Biochemist: What is the target, and where is the site?

Structural biologist: It is a CIP111-like protein from the Pentapetalae, possibly just one domain. The site is a patch of strands and adjoining loops, and the binder is a nanobody. Structures and binding effects here are all computed, with none tested experimentally.

Biochemist: These are the sequences, numbered consecutively rather than by an antibody scheme.

Target: MASRASVELHTLIYFRNQPIDTEARIVKIRSNGFIVFVPKYGIEGPVYLTTRAEKGSGEWRVDEQQQKIIKMDNNSLSYSVLQAVRIHMEVVERQPNRPKLQLTLIT

Starting nanobody: QVQLQESGGGLVQAGGSLRLSCAASGSDFRILLVDWDRQAPGKQRELVATILSFDRTAYADSVKGRFTISRDNAKNTVYLQMNSLKPEDTAVYYCNAFVKQSYSPGQRYWGQGTQVTVSS

Here is the predicted structure of the unmutated complex.
Amino acid sequence: MASRASVELHTLIYFRNQPIDTEARIVKIRSNGFIVFVPKYGIEGPVYLTTRAEKGSGEWRVDEQQQKIIKMDNNSLSYSVLQAVRIHMEVVERQPNRPKLQLTLIT
Amino acid sequence: QVQLQESGGGLVQAGGSLRLSCAASGSDFRILLVDWDRQAPGKQRELVATILSFDRTAYADSVKGRFTISRDNAKNTVYLQMNSLKPEDTAVYYCNAFVKQSYSPGQRYWGQGTQVTVSS
């Protein structure tokens, strides 16, 4: 119990005021994005895709058999398990006293 | 410095099996992630299999169910077991790894490749 809280705090302190861009590997597809592993730091976390923020607007669909998430409006954009992506890592505090490590896809 | 050496390639008939090895050597290192890629003549290099931290693996669709990646931490070696081989699997197979050394963030290293040829 105590060691988990200690590890999470250490990670947040390390990345506070030290946002970075790095390679990550998609390890699981979700309905709203995917989970990545960040090999440089041994970190795993969610990355969210937003359909409403994009110009040309489309929603994403999950193909569980092919382990992909596919943008519906032109089908040329997809993300798959195994795929390497680049991500931005940053500590954010959306709620007071609740800092979190946020991983954002770099396109 | 860390070096990766692939071995285990060769000529095999369709339906056969091979096991590739990727041995890492060097001082004071830890393997964080290993990929097996392959490149056939005239084609782009493609990712075949990945092994991450303990018990996490992933495969390209073209090899799922036929290939298995595994690791032996005592030997610093990653294996790719290739079963039910097809002529389409003919390629040079490369391992590459993210490796952590004591004073640095992880770095990627590449092997030199090993040829696999599958005849019908």

First is p.Gly106Trp, at a CDR3 glycine that grazes target Lys40. Does it improve the fit?

Structural biologist: No, predicted binding worsens, and the complex has no reliable placement. The loop may lack room for an indole.

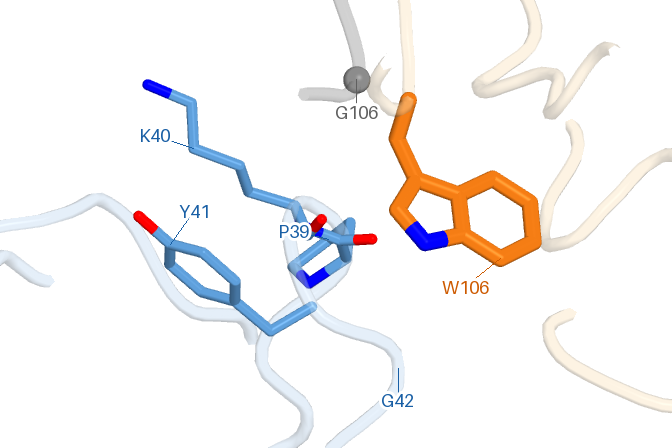
Binder p.Gly106Trp near target Lys40 and Tyr41, with the old side chain gray, the new one orange and target residues blue. Throughout, dashed lines are the polar contacts of just the one model drawn; the description keeps to bonds found in a majority of the models.

Biochemist: Leu52 in CDR2 rests on target Val27 and Phe37. Would switching to p.Leu52Tyr help?

Structural biologist: It is predicted to be a lateral move. Tyrosine keeps both contacts and adds target Arg25, but CDR3 loses contacts with target Lys40 and Glu23, perhaps cancelling any gain.

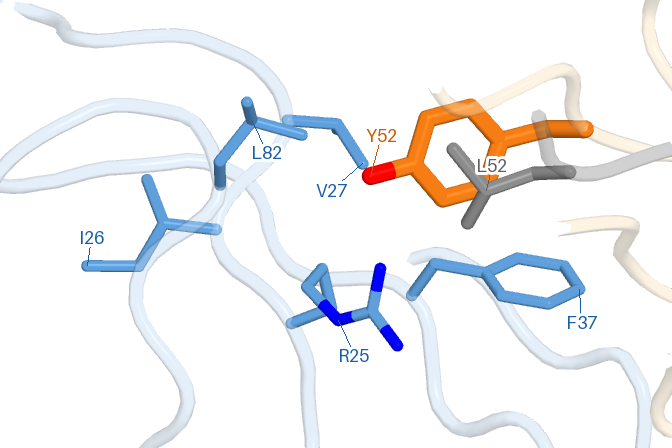
Binder p.Leu52Tyr with target Arg25, Val27 and Phe37.

Biochemist: Leu33 in CDR1 lies against target Phe37 and Pro39. Is p.Leu33Gln predicted to bind more strongly?

Structural biologist: No, more weakly, with an uncertain pose. A polar amide probably suits those nonpolar rings poorly.

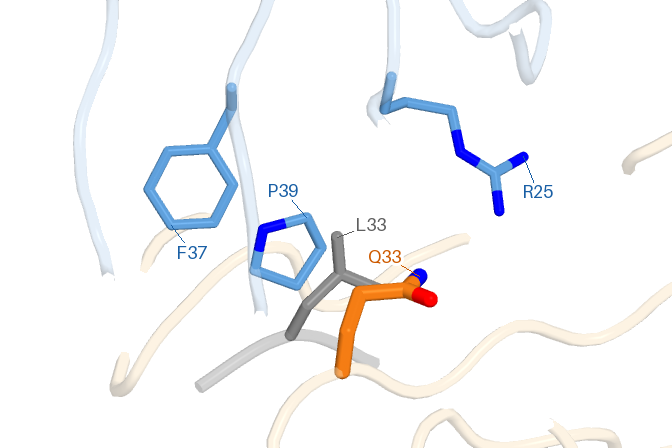
Binder p.Leu33Gln with target Phe37 and Pro39.

Biochemist: Asp35 in CDR1 forms a salt bridge with target Arg25. Is p.Asp35Leu stronger or weaker?

Structural biologist: Weaker in the prediction, and not dependably docked. Leucine cannot pair with arginine's charge, the likely cost.

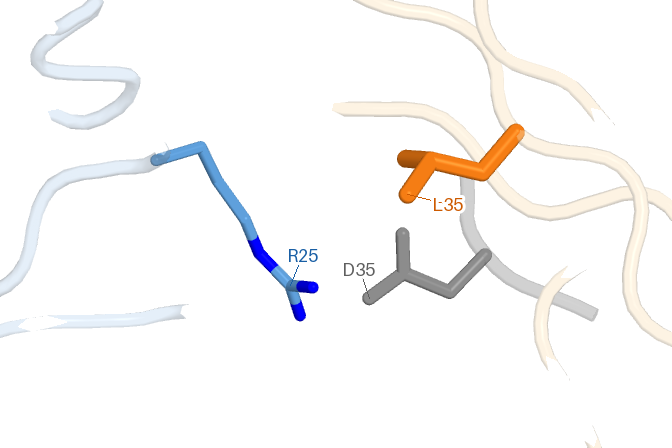
Binder p.Asp35Leu with target Arg25.

Biochemist: Tyr59 in CDR2 brushes target Leu82. Does p.Tyr59Lys improve complementarity?

Structural biologist: No, modelled binding is about unchanged. Lysine makes the same glancing contact, so this side chain seems peripheral.

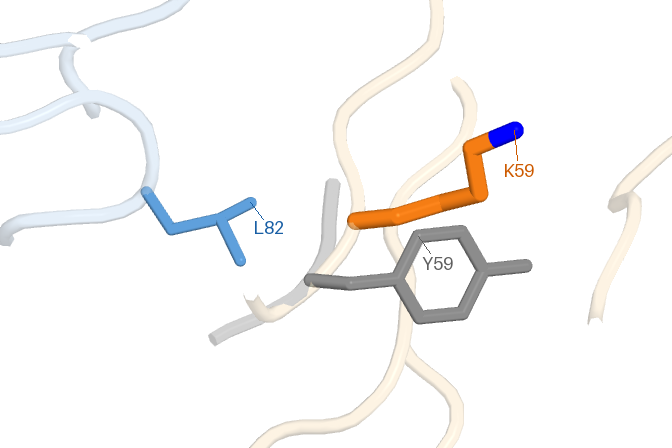
Binder p.Tyr59Lys with target Leu82.

Biochemist: In CDR3, Gly106 skims target Lys40, while Arg108 pairs with target Glu23 and sits near target Arg25. Would p.Gly106Ser with p.Arg108Phe be a step forward?

Structural biologist: No, a large predicted setback, with no trustworthy pose. Losing glycine's flexibility or arginine's charge could each be responsible.

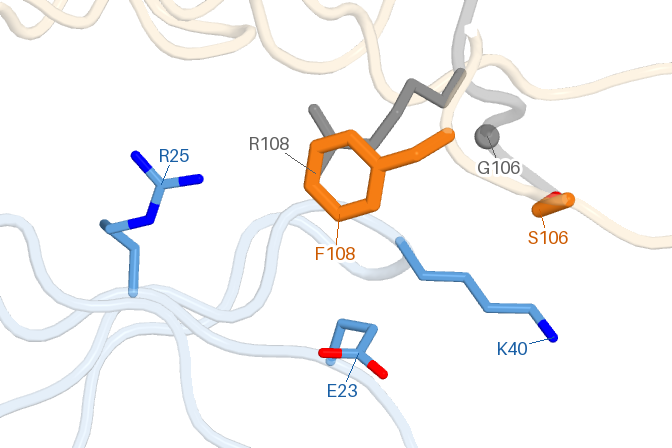
Binder p.Gly106Ser and p.Arg108Phe with target Glu23, Arg25 and Lys40.

Biochemist: Leu33 and Leu52 together cover target Val27, Phe37 and Pro39. Does p.Leu33Arg with p.Leu52Ala bind more strongly?

Structural biologist: It is predicted to bind far more weakly, and its placement is unclear. The pair puts charge on a greasy patch and trims nonpolar surface, and either may hurt.

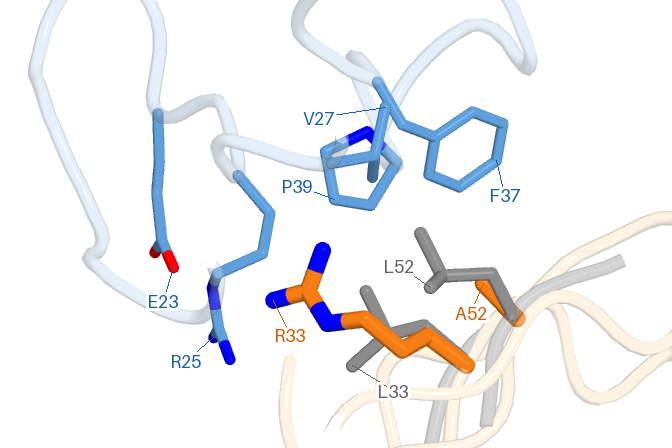
Binder p.Leu33Arg and p.Leu52Ala, overlaid on the earlier pose, with target Val27, Phe37 and Pro39.

Biochemist: Like Leu52, CDR2's Arg56 touches target Val27, and it also bridges to target Glu44. Is p.Leu52Arg with p.Arg56Thr stronger or weaker?

Structural biologist: Much weaker as modelled, without a credible pose. Charge on the hydrophobic patch is a plausible cause, though the edits are not separated.

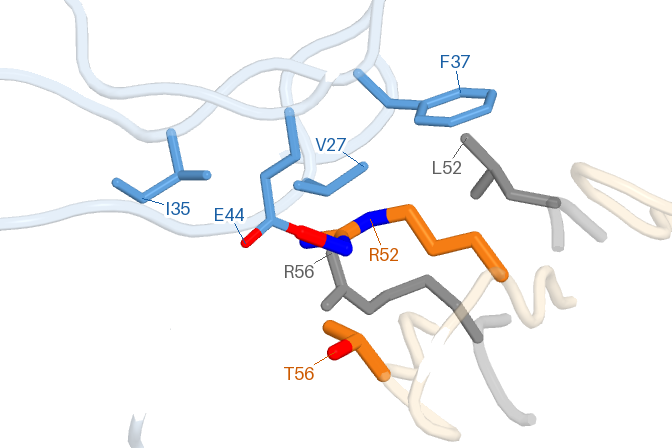
Binder p.Leu52Arg and p.Arg56Thr with target Val27, Phe37 and Glu44.

Biochemist: Take the two leucines flanking target Phe37 again. Does p.Leu33Met with p.Leu52Val improve the fit?

Structural biologist: Yes, predicted binding improves greatly, and this becomes the working design. Both positions keep their partners. Binder Leu32 gains target Gly42 and binder Thr50 gains target Leu82, although binder Arg56 nears target Lys28 and the bridge to target Glu23 goes. Flexible methionine and compact valine may together let the surfaces settle closer.

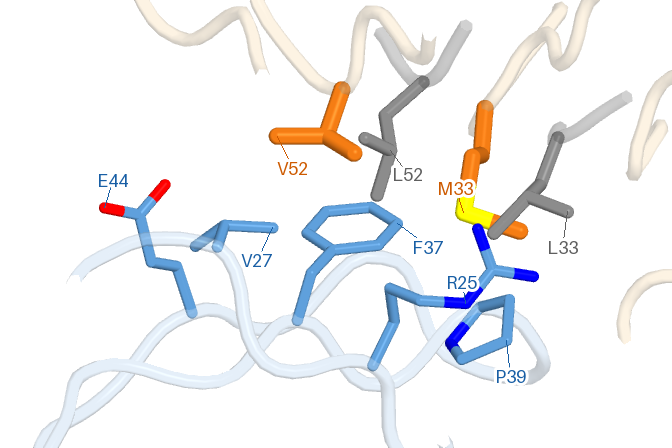
Binder p.Leu33Met and p.Leu52Val with target Val27, Phe37 and Pro39.

Biochemist: In CDR2, Thr50 now touches target Leu82, and Tyr59's backbone hydrogen-bonds to target Gln67. Would p.Thr50Val with p.Tyr59Arg be an upgrade?

Structural biologist: The prediction is a sideways step. Valine, shaped like threonine, keeps the Leu82 contact, while arginine only skims Gln67 and Leu82. The working design stays.

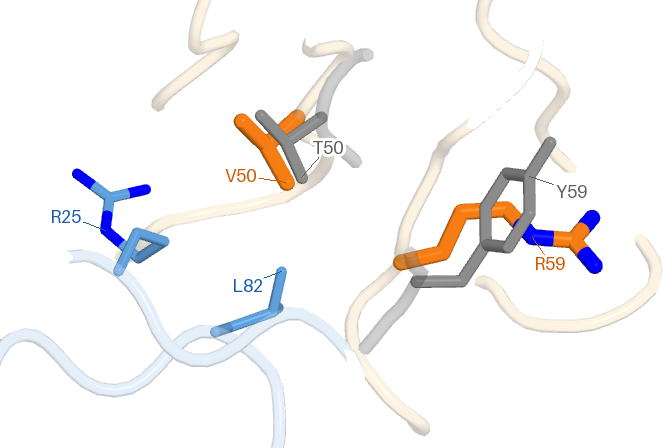
Binder p.Thr50Val and p.Tyr59Arg with target Arg25 and Leu82.

Biochemist: Binder Arg108 remains close to the like charge of target Arg25. Does p.Arg108Thr bind more strongly?

Structural biologist: No, it is expected to bind far more weakly. Threonine makes no lasting target contact. Removing a repulsion ought to help, so the contacts do not explain this.

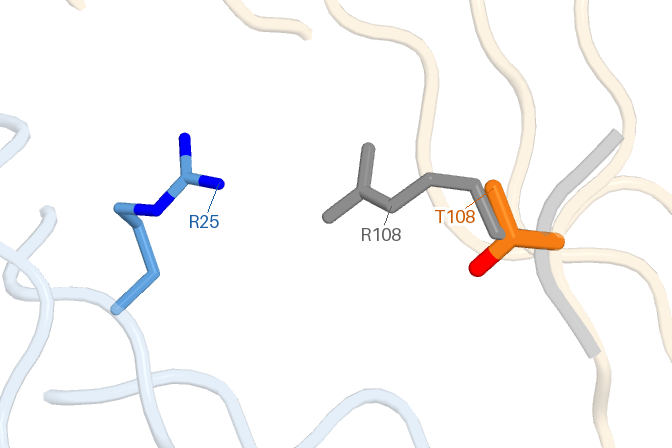
Binder p.Arg108Thr with target Arg25.

Biochemist: Ser53 in CDR2 has no stable target partner, and Pro105 in CDR3 meets target Tyr41. Is p.Ser53Ile with p.Pro105Val stronger or weaker?

Structural biologist: Stronger by prediction, so both edits join the working design. Ile53 reaches target Phe37, Val105 keeps Tyr41, and binder Phe54 gains target Phe37 and Glu44. Fuller coverage of Phe37 may help, but neither edit can be credited alone.

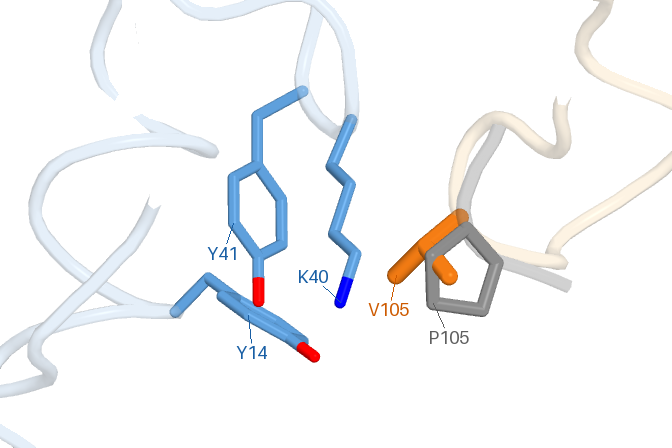
Binder p.Pro105Val with target Lys40 and Tyr41.

Biochemist: Phe54 in CDR2 now leans on target Phe37 and Glu44, and Phe98 in CDR3 on target Pro39 and Lys40. Does p.Phe54Met with p.Phe98Leu improve complementarity?

Structural biologist: No, computed binding worsens sharply. Met54 merely grazes target Arg4, and Leu98 keeps only Pro39. Binder Val105 loses target Tyr41, and binder Gly106 loses its backbone hydrogen bond with Lys40. A loosened CDR3 may be the cause.

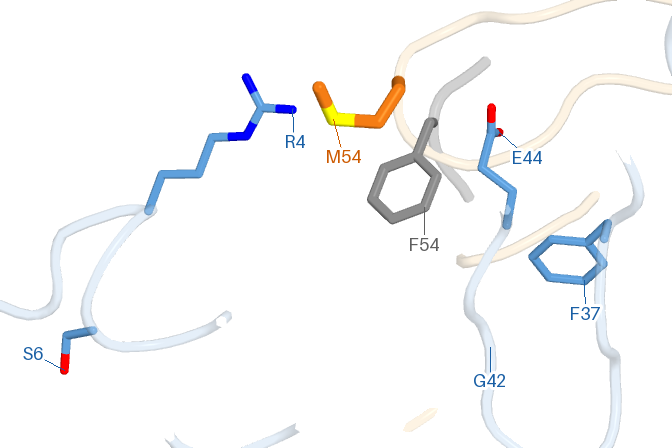
Binder p.Phe54Met with target Arg4, Phe37 and Glu44.

Biochemist: Binder Met33 touches target Arg25, Phe37 and Pro39, and Tyr59's backbone bonds to target Gln67. Would p.Met33Trp with p.Tyr59Phe be an advance?

Structural biologist: No, a major predicted setback with no settled pose. Position 59 has tolerated bigger changes, so I suspect tryptophan crowds the patch.

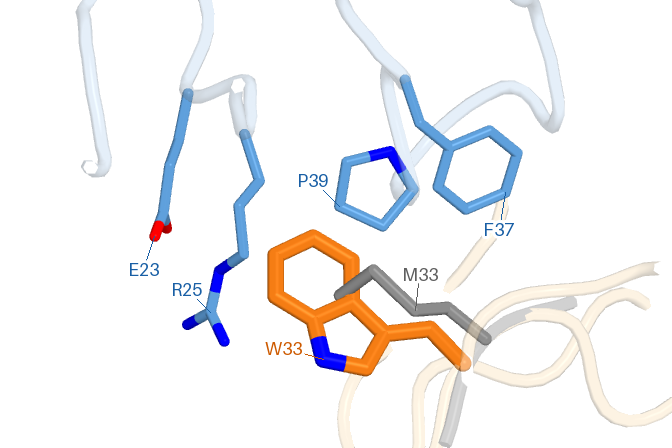
Binder p.Met33Trp with target Arg25, Phe37 and Pro39.

Biochemist: Binder Phe98 contacts target Pro39 and Lys40. Is p.Phe98Trp predicted to bind more strongly?

Structural biologist: No, comparably, so it is not kept. Tryptophan holds both contacts, suggesting room for a larger ring, while binder Phe54 loses its contacts with target Phe37 and Glu44.

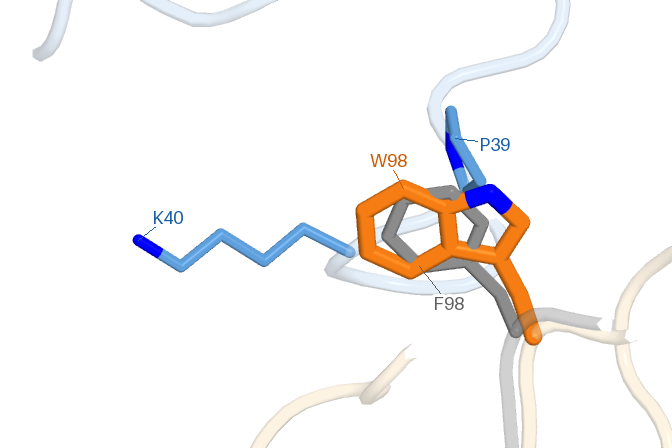
Binder p.Phe98Trp with target Pro39 and Lys40.

Biochemist: In the working design, Phe54 still lies against target Phe37 and Glu44. Is p.Phe54Ser stronger or weaker?

Structural biologist: Stronger in the model, and it is carried forward. Serine hydrogen-bonds to Glu44, whose carboxylate probably prefers a hydroxyl to a nonpolar ring.

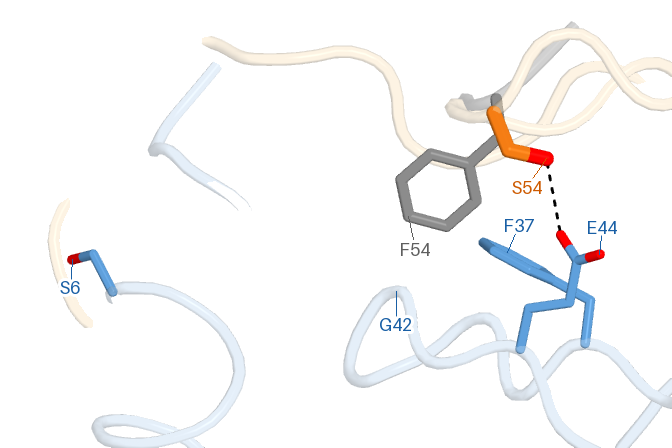
Binder p.Phe54Ser with target Phe37 and Glu44.

Biochemist: Binder Arg56 touches target Val27 and bridges to Glu44, near target Lys28. Binder Phe98 rests on target Pro39. Does p.Arg56Thr with p.Phe98Trp improve the fit?

Structural biologist: No, predicted binding is about level. Thr56 keeps Val27 and hydrogen-bonds to Glu44, while Trp98 gains target Lys40 as binder Val105 loses it. The salt bridge seems replaceable here, perhaps because the repulsion from Lys28 goes too.

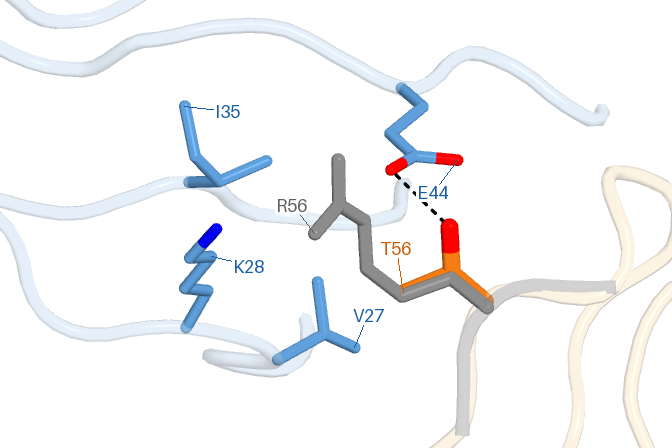
Binder p.Arg56Thr with target Val27, Lys28 and Glu44.

Biochemist: Binder Met33 and Phe98 share target Pro39, with Met33 also on target Arg25 and Phe37. Would p.Met33Trp with p.Phe98Tyr improve on the working design?

Structural biologist: No, it is a large computed setback, and the pose is unresolved. Both Trp33 variants fare badly, which suggests crowding, though neither isolates that edit.

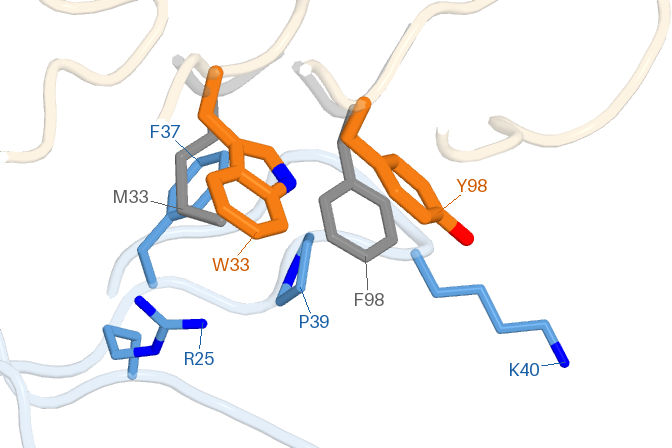
Binder p.Met33Trp and p.Phe98Tyr with target Phe37, Pro39 and Lys40.

Biochemist: Binder Phe98 touches target Pro39, and binder Val105 touches target Lys40 and Tyr41. Does p.Phe98Trp with p.Val105Pro bind more strongly?

Structural biologist: It is predicted to be comparable. Trp98 adds Lys40 while Pro105 keeps only Tyr41, apparently an even trade. Hydrogen bonds from binder Tyr59, Asp61 and Lys64 to target Gln67 also disappear.

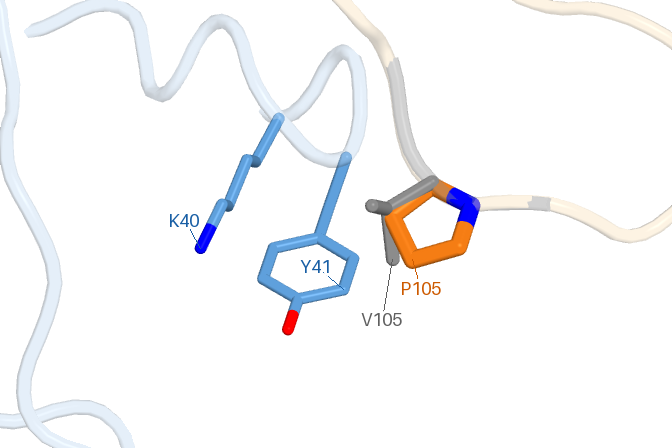
Binder p.Val105Pro with target Lys40 and Tyr41.

Biochemist: Which design is best overall?

Structural biologist: The one carrying p.Leu33Met, p.Leu52Val, p.Ser53Ile, p.Phe54Ser and p.Pro105Val. It is predicted to bind far better than the start, with a confidently modelled interface.

Final nanobody: QVQLQESGGGLVQAGGSLRLSCAASGSDFRILMVDWDRQAPGKQRELVATIVISDRTAYADSVKGRFTISRDNAKNTVYLQMNSLKPEDTAVYYCNAFVKQSYSVGQRYWGQGTQVTVSS

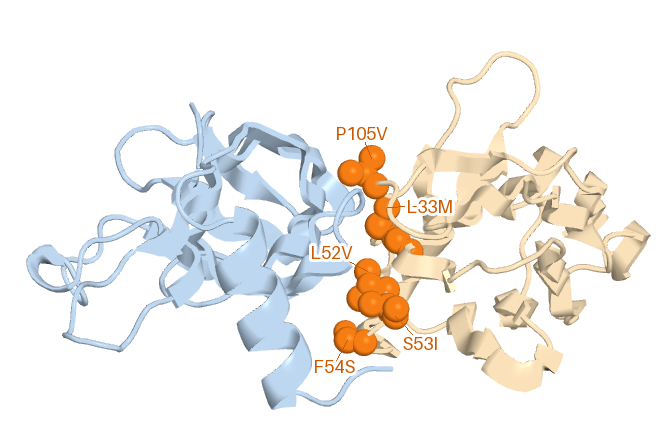
The final complex, with the target pale blue, the binder pale orange and side chains differing from the start as orange spheres.

Biochemist: What does this target want from a binder?

Structural biologist: The predictions favor nonpolar cover for target Phe37 and Pro39, supplied by binder Leu32, Met33, Val52, Ile53 and an aromatic ring at 98. Around that patch they favor matched polar partners: binder Asp35 for target Arg25, and a small hydroxyl at binder 54 for target Glu44. In CDR3 they favor keeping Gly106, whose backbone bonds to target Lys40, and Arg108, for unclear reasons. Binder positions 50, 56, 59 and 105 look more forgiving.

They argue against glutamine at binder 33, leucine at 35, tryptophan at 106 and threonine at 108. From paired edits only, they also suggest avoiding arginine at 33 or 52 and tryptophan at 33.